Scientist: The target is a DUF3794 domain-containing protein from Erysipelotrichaceae.

Target sequence: MLDCTELVTHCHKVYDANTRQNKIVTKLIENVSWFREERCVQSDKQISTADIVKVRIPLTKRDNVPQIAKGDILIHGKVEIEGLTLGELRKEYPDSMEVQSVTYNIHSNSYSRHIRCSGI

Starting minibinder: SVYMELRRLAEELLRIARELRRLREAGASQEEKERVRAELRRVKDEIIRLMKEAGIKKSEEEVRDEMNFIMQNGGNEDQLARRLAQQ

The two are predicted to dock like this:
């Protein structure tokens, strides 16, 4: 496993009751690993490739557990969203992923507690 | 006053954001957009500094989220300044 030395920007929607509109909330998450895996998919006698992004977020020495859900966007690095929607962010920052699965490993000892996210 | 300074900075921020939107719509290069983003970051930092000096107890994340919300919804400098000055 590679060292967890990278940054991600976590983007998700939150309902703002004062304006009755959704707003996009962002959070910088430090000390993660970001791994892009090219997968070969065989279909109809063809081989095609698709990128899967895997992110590991260690929870050791971290006071708050990030709340990441399916449909959220993770952007590699520290970025300012500058009023973009989630869809626009995907187009503006290709080095990003939409979360498709999240696993919380919180029942192990403190050394191995972490979050695993994967998506495209 | 703090409000008038916030309003001035908010006006500058929104002007730069509209320029960035124009560049995005025109398909400008990442280099052109990044130069404008750097200016946007500078103004955001000034706003955060002013709020800290004025004792406004919003986190940097809250300030960022309010700025992004106003930018996303086409709000004006008075709306942004009021939201930022609100405790």
């Amino acid at each position: 496993m590679l060292d967890c030395t990278e940054l991600v920007t976590h983007c998700h929607k939150v309902y703002d009751a004062n304006t009755r509109q959704n707003k996009i909330v962002t959070k910088l998450i430090e000390n993660v690993s970001w791994f892009r895996e090219e997968r070969c998919v065989q279909s109809d006698k063809q081989i095609s490739t698709a990128d899967i992004v895997k992110v590991r977020i260690p929870l050791t020495k971290r006071d708050n557990v990030p709340q990441i859900a399916k449909g959220d966007i993770l952007i590699h690095g520290k970025v300012e969203i500058e009023g973009l929607t989630l869809g626009e962010l995907r187009k503006e920052y290709p080095d990003s992923m939409e979360v498709q699965s999240v696993t919380y490993n919180i029942h192990s000892n403190s050394y191995s507690r972490h979050i695993r996210c994967s998506g495209i | 006053s703090v409000y008038m300074e916030l309003r001035r900075l908010a006006e500058e921020l929104l002007r730069i954001a509209r320029e960035l939107r124009r560049l995005r719509e025109a398909g400008a290069s990442q280099e052109e957009k990044e130069r404008v983003r750097a200016e946007l970051r500078r103004v955001k930092d000034e706003i955060i500094r002013l709020m800290k000096e004025a004792g406004i107890k919003k986190s940097e994340e809250e300030v960022r989220d309010e700025m992004n919300f106003i930018m996303q919804n086409g709000g004006n400098e008075d709306q942004l300044a009021r939201r930022l000055a609100q405790q």

All structures and outcomes here are computed predictions, not measurements.

In binder helix 3, Asn73 only grazes the target's Gln21. Would you expect N73R to destabilise the complex?

Colleague: No, the complex is likely stabilised. Arg73 hydrogen-bonds to target Gln21 and rests against Thr19, while binder Phe69 gains contact with target Asp16. The longer side chain probably spans a gap that asparagine cannot. N73R joins the baseline.

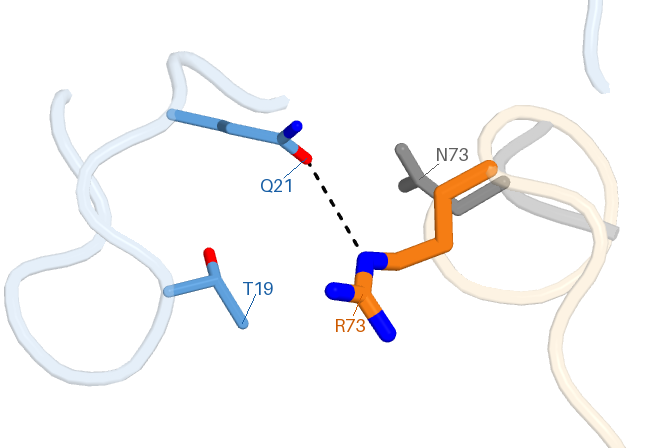
N73R near target Thr19 and Gln21, with the old side chain gray, the new one orange and target residues blue. Only one of the repeated predictions is pictured each time, with dashes for its possible hydrogen bonds; only those that persist from model to model count as bonds in the text.

Scientist: Phe69, on the same helix, lies against target Asp16, Thr19 and Lys23. True or false: F69W would outperform the baseline.

Colleague: False, it is predicted to underperform badly. Of those partners, Trp69 keeps only Lys23, and binder Asp65 and Asn68 lose hydrogen bonds. The larger ring may fit poorly and displace its neighbours.

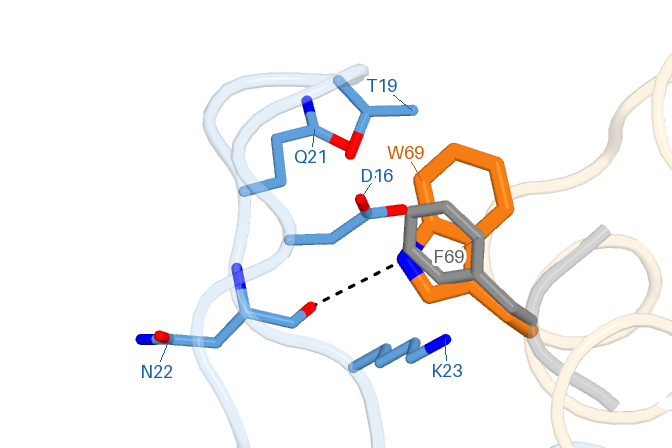
F69W near target Asp16, Thr19 and Lys23.

Scientist: Binder Gln72 touches Gly83 and Thr85 in a target loop. Does Q72E push affinity up or down?

Colleague: Sharply down, in the prediction. Glu72 retains only target Thr85, and binder Glu61 and Phe69 lose some packing. A negative charge may be unwelcome beside this already acidic loop.

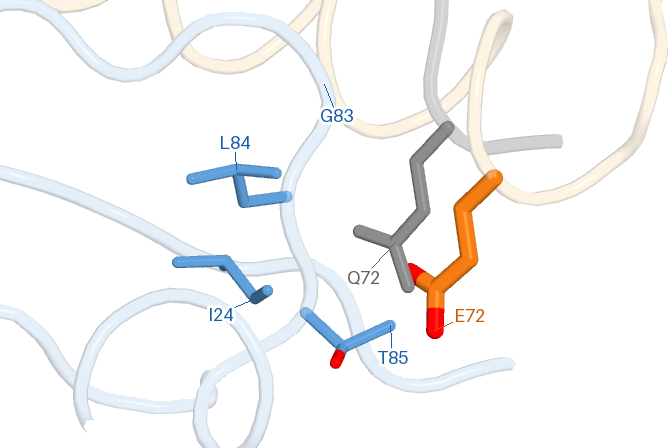
Q72E near target Ile24, Gly83, Leu84 and Thr85.

Scientist: Binder Asn68 sits against target Ile81 and hydrogen-bonds to the backbone of Glu82. Would N68G destabilise the complex?

Colleague: Yes, likely severely, and no reliable bound arrangement emerges. Glycine removes the bonding side chain and tends to loosen helices, so either effect could contribute.

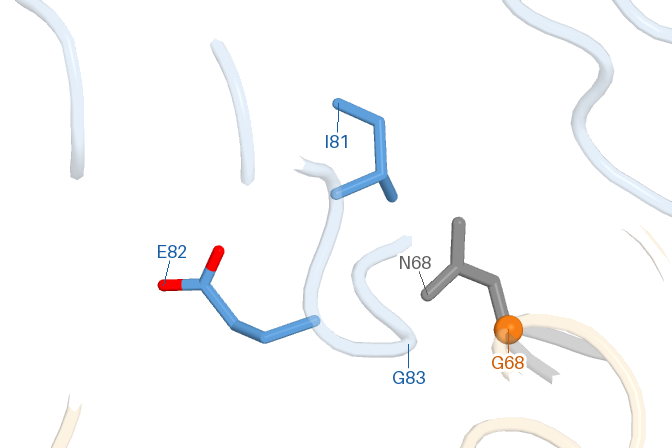
N68G near target Ile81, Glu82 and Gly83.

Scientist: In binder helix 2, Arg37 forms salt bridges with target Glu82 and Glu92, and Lys44 with target Glu80. True or false: R37Q+K44E would beat the baseline.

Colleague: False, it is predicted to fall far short, and the binder cannot be placed with confidence. Removing one positive charge and reversing another probably spoils the match to this acidic patch, though their effects cannot be separated.

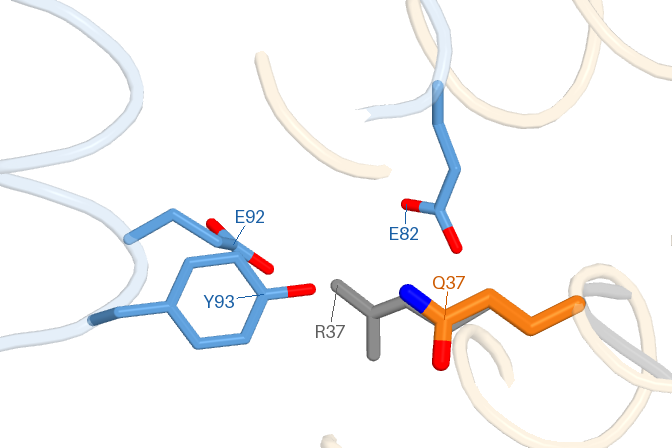
R37Q near target Glu82, Glu92 and Tyr93, with the variant laid onto the earlier design's pose.

Scientist: Glu61 in binder helix 3 makes a salt bridge with Lys27 on a target strand. Which way does E61F move affinity?

Colleague: Neither way, the prediction suggests, so the baseline stays. Phe61 lies against target Thr26, Lys27, Leu28 and Lys78, but the salt bridge goes, and binder Arg37 and Leu40 lose packing against target Glu82. Gains and losses may cancel.

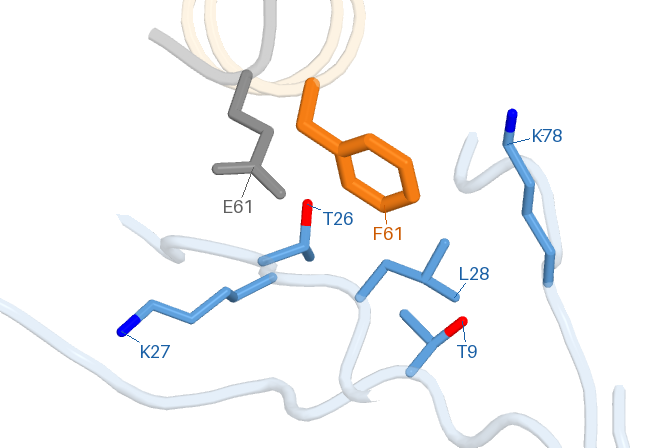
E61F near target Thr26, Lys27, Leu28 and Lys78.

Scientist: Would you expect F69E, replacing the binder's ring beside target Asp16, Thr19 and Lys23, to destabilise the complex?

Colleague: Yes, a large loss of stability is predicted. Glu69 forms a salt bridge with target Lys23 but sits near the negative Asp16, and binder Glu66 loses its own bridge to that lysine. The change seems to trade one ion pair for another while adding repulsion and giving up aromatic packing.

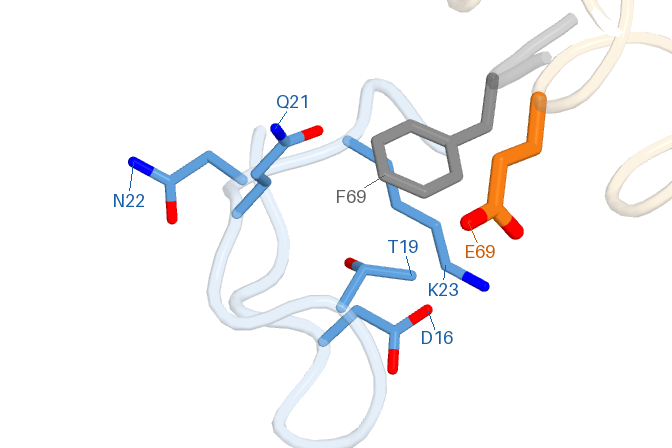
F69E near target Asp16, Thr19 and Lys23.

Scientist: True or false: F69R, putting a positive charge in place of that same ring, would outperform the baseline.

Colleague: False, predicted binding is far poorer, with no trustworthy pose to inspect. Since tryptophan and both charges fare badly, this site probably suits phenylalanine's size and nonpolar face.

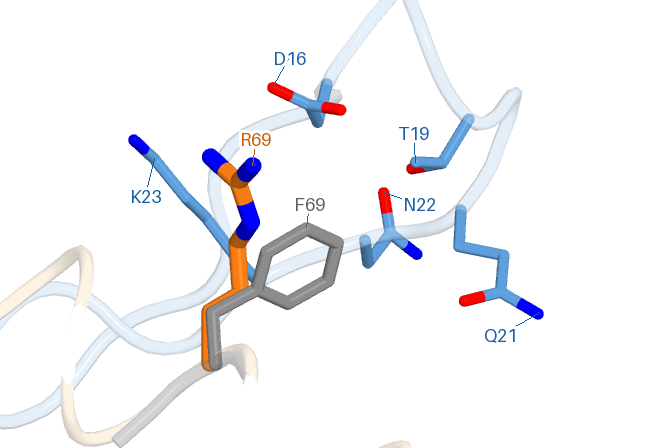
F69R near target Asp16, Thr19 and Lys23, with the variant laid onto the earlier design's pose.

Scientist: I'd welcome your opinion on E61N, which replaces the binder's glutamate paired with target Lys27. Affinity up or down?

Colleague: Neither, as modelled, and the baseline stands. Asn61 makes no lasting target contact, while binder Arg64 gains hydrogen bonds to target Thr26 and loses its bridge to Glu80. With phenylalanine also tolerated, the salt bridge from position 61 looks dispensable.

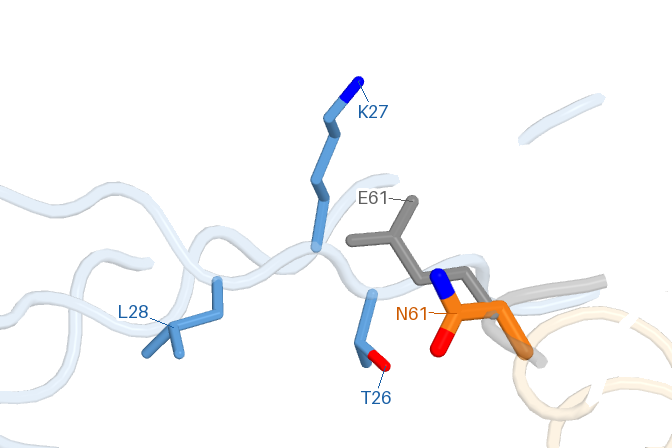
E61N near target Thr26, Lys27 and Leu28.

Scientist: Would Q72L, replacing the binder's glutamine against target Gly83 and Thr85, destabilise the complex?

Colleague: Yes, it likely would. Leu72 keeps those contacts and adds target Leu84, but binder Asn68 loses its hydrogen bond to the target backbone, and binder Phe69 parts from target Asp16. Leucine's shape may gain local packing at its neighbours' expense.

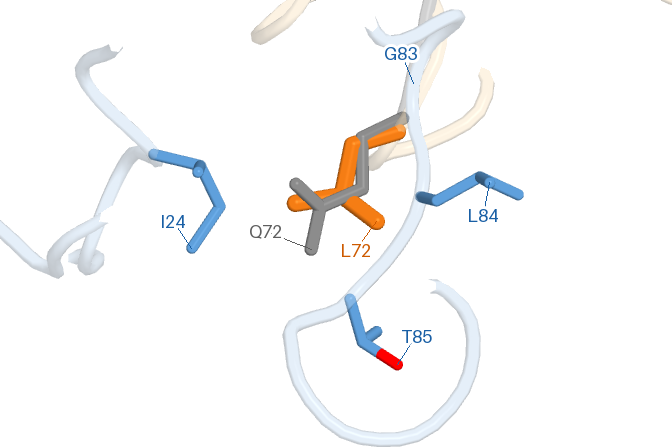
Q72L near target Ile24, Gly83, Leu84 and Thr85.

Scientist: Arg24 in binder helix 1 pairs with target Glu82 and touches Leu84, and binder Met71 also meets that glutamate. True or false: R24F+M71R would bind better than the baseline.

Colleague: False, it is expected to bind less well. Phe24 contacts target Gly83, Leu84 and Glu92, while Arg71 only brushes the loop. Binder Arg37 loses its bridge to target Glu82, and binder Lys44 switches there from target Glu80. Disturbed charge pairing may be the cause, but neither change can be blamed alone.

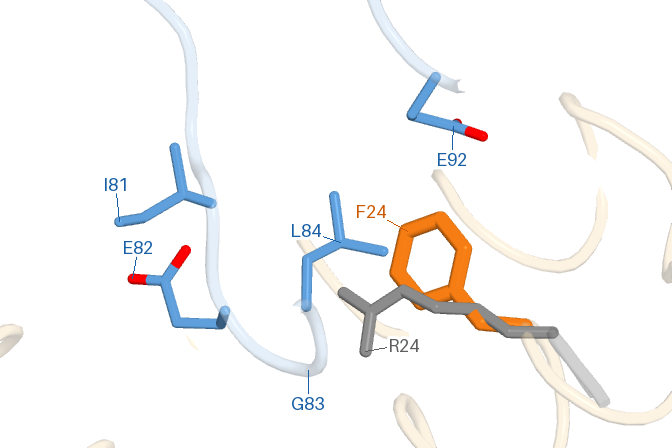
R24F near target Glu82, Gly83, Leu84 and Glu92.

Scientist: Glu66 in binder helix 3 forms a salt bridge with target Lys23. Does E66Q raise or lower affinity?

Colleague: It lowers predicted affinity. Gln66 finds no steady partner, and binder Asn68 and Phe69 lose contacts too. Glutamine is about the same size as glutamate, so the charge is probably what matters.

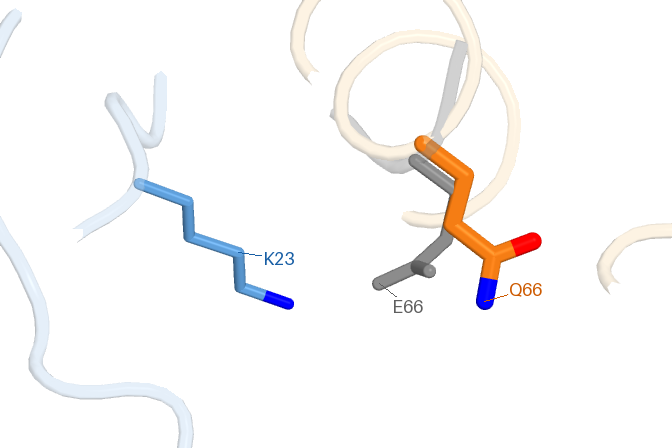
E66Q near target Lys23.

Scientist: Next door, binder Asp65 touches target Val25 and hydrogen-bonds to the side chain and backbone of Thr26. Would you expect D65T to destabilise the complex?

Colleague: No, it is likely stabilised, and D65T enters the baseline. Thr65 instead leans on target Lys23, and binder helix 2 gains packing against target Glu80, Glu92 and Tyr93. The binder may settle more favourably, but the contacts don't fully explain it: the old hydrogen bonds go, as do binder Glu61's salt bridge and Asn68's bond to target Glu82.

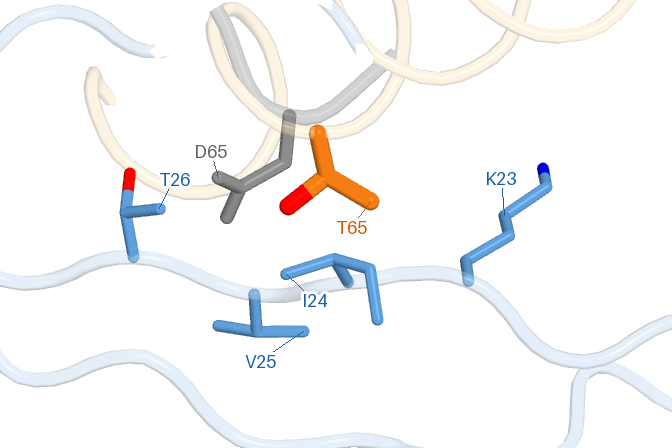
D65T near target Lys23, Ile24, Val25 and Thr26.

Scientist: Binder Arg64 now pairs with target Glu80, and binder Gln72 touches target Gly83. True or false: R64I+Q72I would outperform the baseline.

Colleague: True, it is predicted to bind better, and both changes are carried forward. Ile64 rests against target Glu80 and Ile81, while Ile72 meets target Ile24, Gly83, Leu84 and Thr85. Broader nonpolar packing is a plausible reason, although neither change is isolated, and the leucine variant warns that hydrophobicity at 72 is not enough by itself.

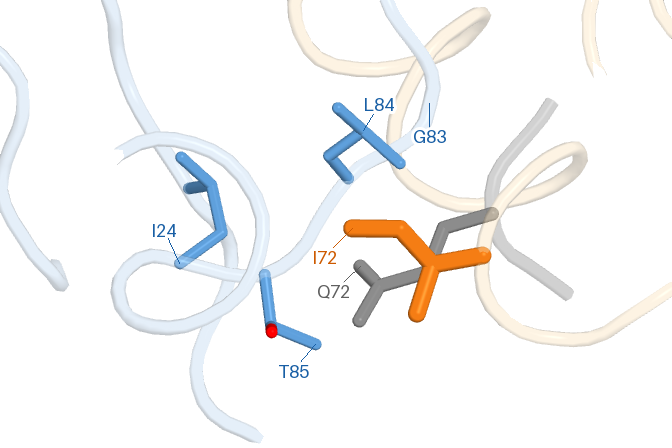
Q72I near target Ile24, Gly83, Leu84 and Thr85.

Scientist: Binder Ile64 contacts target Glu80 and Ile81, and binder Asn68 now hydrogen-bonds to the target backbone at Glu82 and Gly83. Does I64Q+N68A push affinity up or down?

Colleague: Down, by the prediction. Gln64 still touches target Ile81 and hydrogen-bonds to Thr26, but Ala68 only skims target Ile81 and Gly83. Losing asparagine's bonds would fit the glycine result, though the change at 64 may contribute.

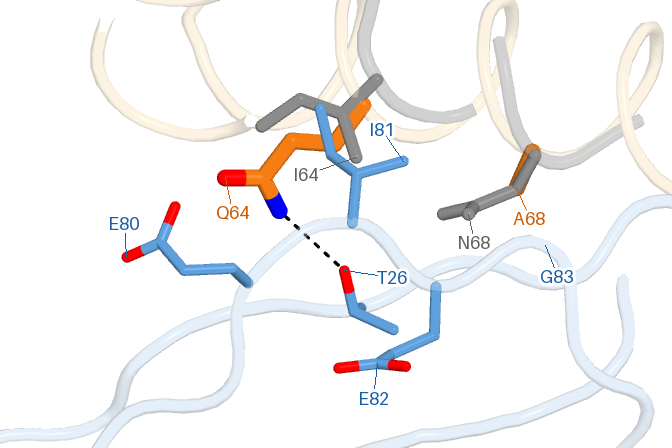
I64Q+N68A near target Thr26, Glu80, Ile81, Glu82 and Gly83.

Scientist: Binder Met71 now lies against target Ile81 and Gly83. Would N68A+M71Y, replacing it along with that backbone-bonding asparagine, destabilise the complex?

Colleague: Yes, likely by a wide margin, and the bound arrangement is too uncertain to read. Alanine cannot supply asparagine's hydrogen bonds, and a rigid tyrosine might crowd the loop, but the share of each is unknown.

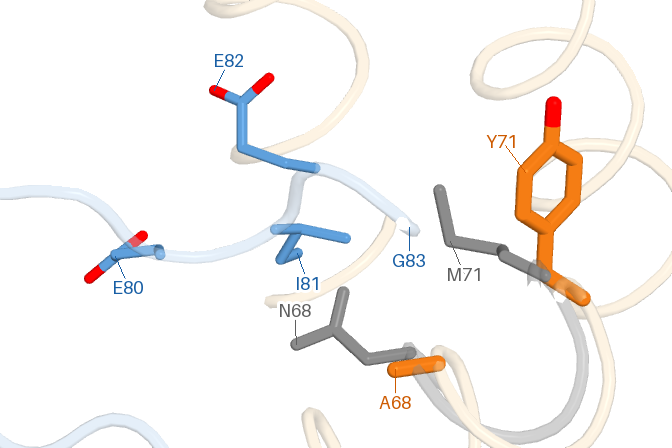
N68A+M71Y near target Glu80, Ile81, Glu82 and Gly83, with the variant laid onto the earlier design's pose.

Scientist: Which design comes out best overall?

Colleague: The one carrying R64I+D65T+Q72I+N73R. It is predicted to bind far better than the starting design, and its interface is modelled with confidence.

Final sequence: SVYMELRRLAEELLRIARELRRLREAGASQEEKERVRAELRRVKDEIIRLMKEAGIKKSEEEVITEMNFIMIRGGNEDQLARRLAQQ

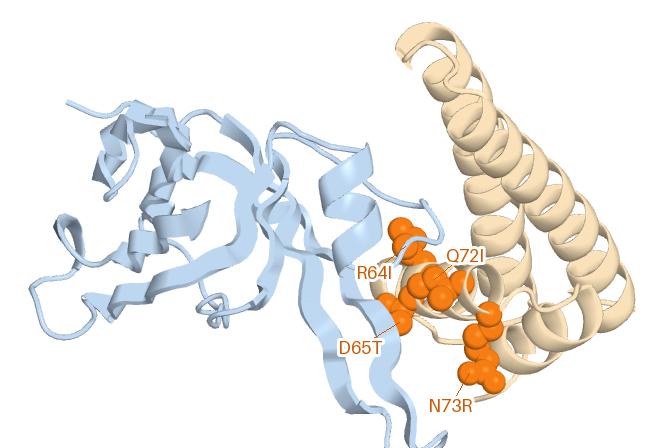
The whole final complex, with the target pale blue, the binder pale orange and side chains that differ from the start as orange spheres.

Scientist: So what does this target want from a binder?

Colleague: The predictions favor positive side chains facing the target's acidic Glu80, Glu82 and Glu92, supplied here by binder Arg24, Lys33, Arg37 and Lys44. Along binder helix 3, they favor Asn68 bonding to the target loop's backbone, flanked by nonpolar packing from Met71 and the jointly introduced Ile64 and Ile72. Facing the target strand around Gln21 and Lys23, they favor a small, neutral threonine at binder position 65, a negative charge at 66, phenylalanine at 69 and a long hydrogen-bond donor, arginine, at 73. Position 61 appears tolerant.

They disfavor a larger ring or a charge at 69, glycine or alanine at 68, glutamate or leucine at 72, and neutralising 66. Variants that strip positive charge from 24, or from 37 and 44, also do worse, although that evidence, like that for alanine, comes from paired changes. Extra contacts at one position are no guarantee of better predicted binding, so each change is best judged across the whole interface.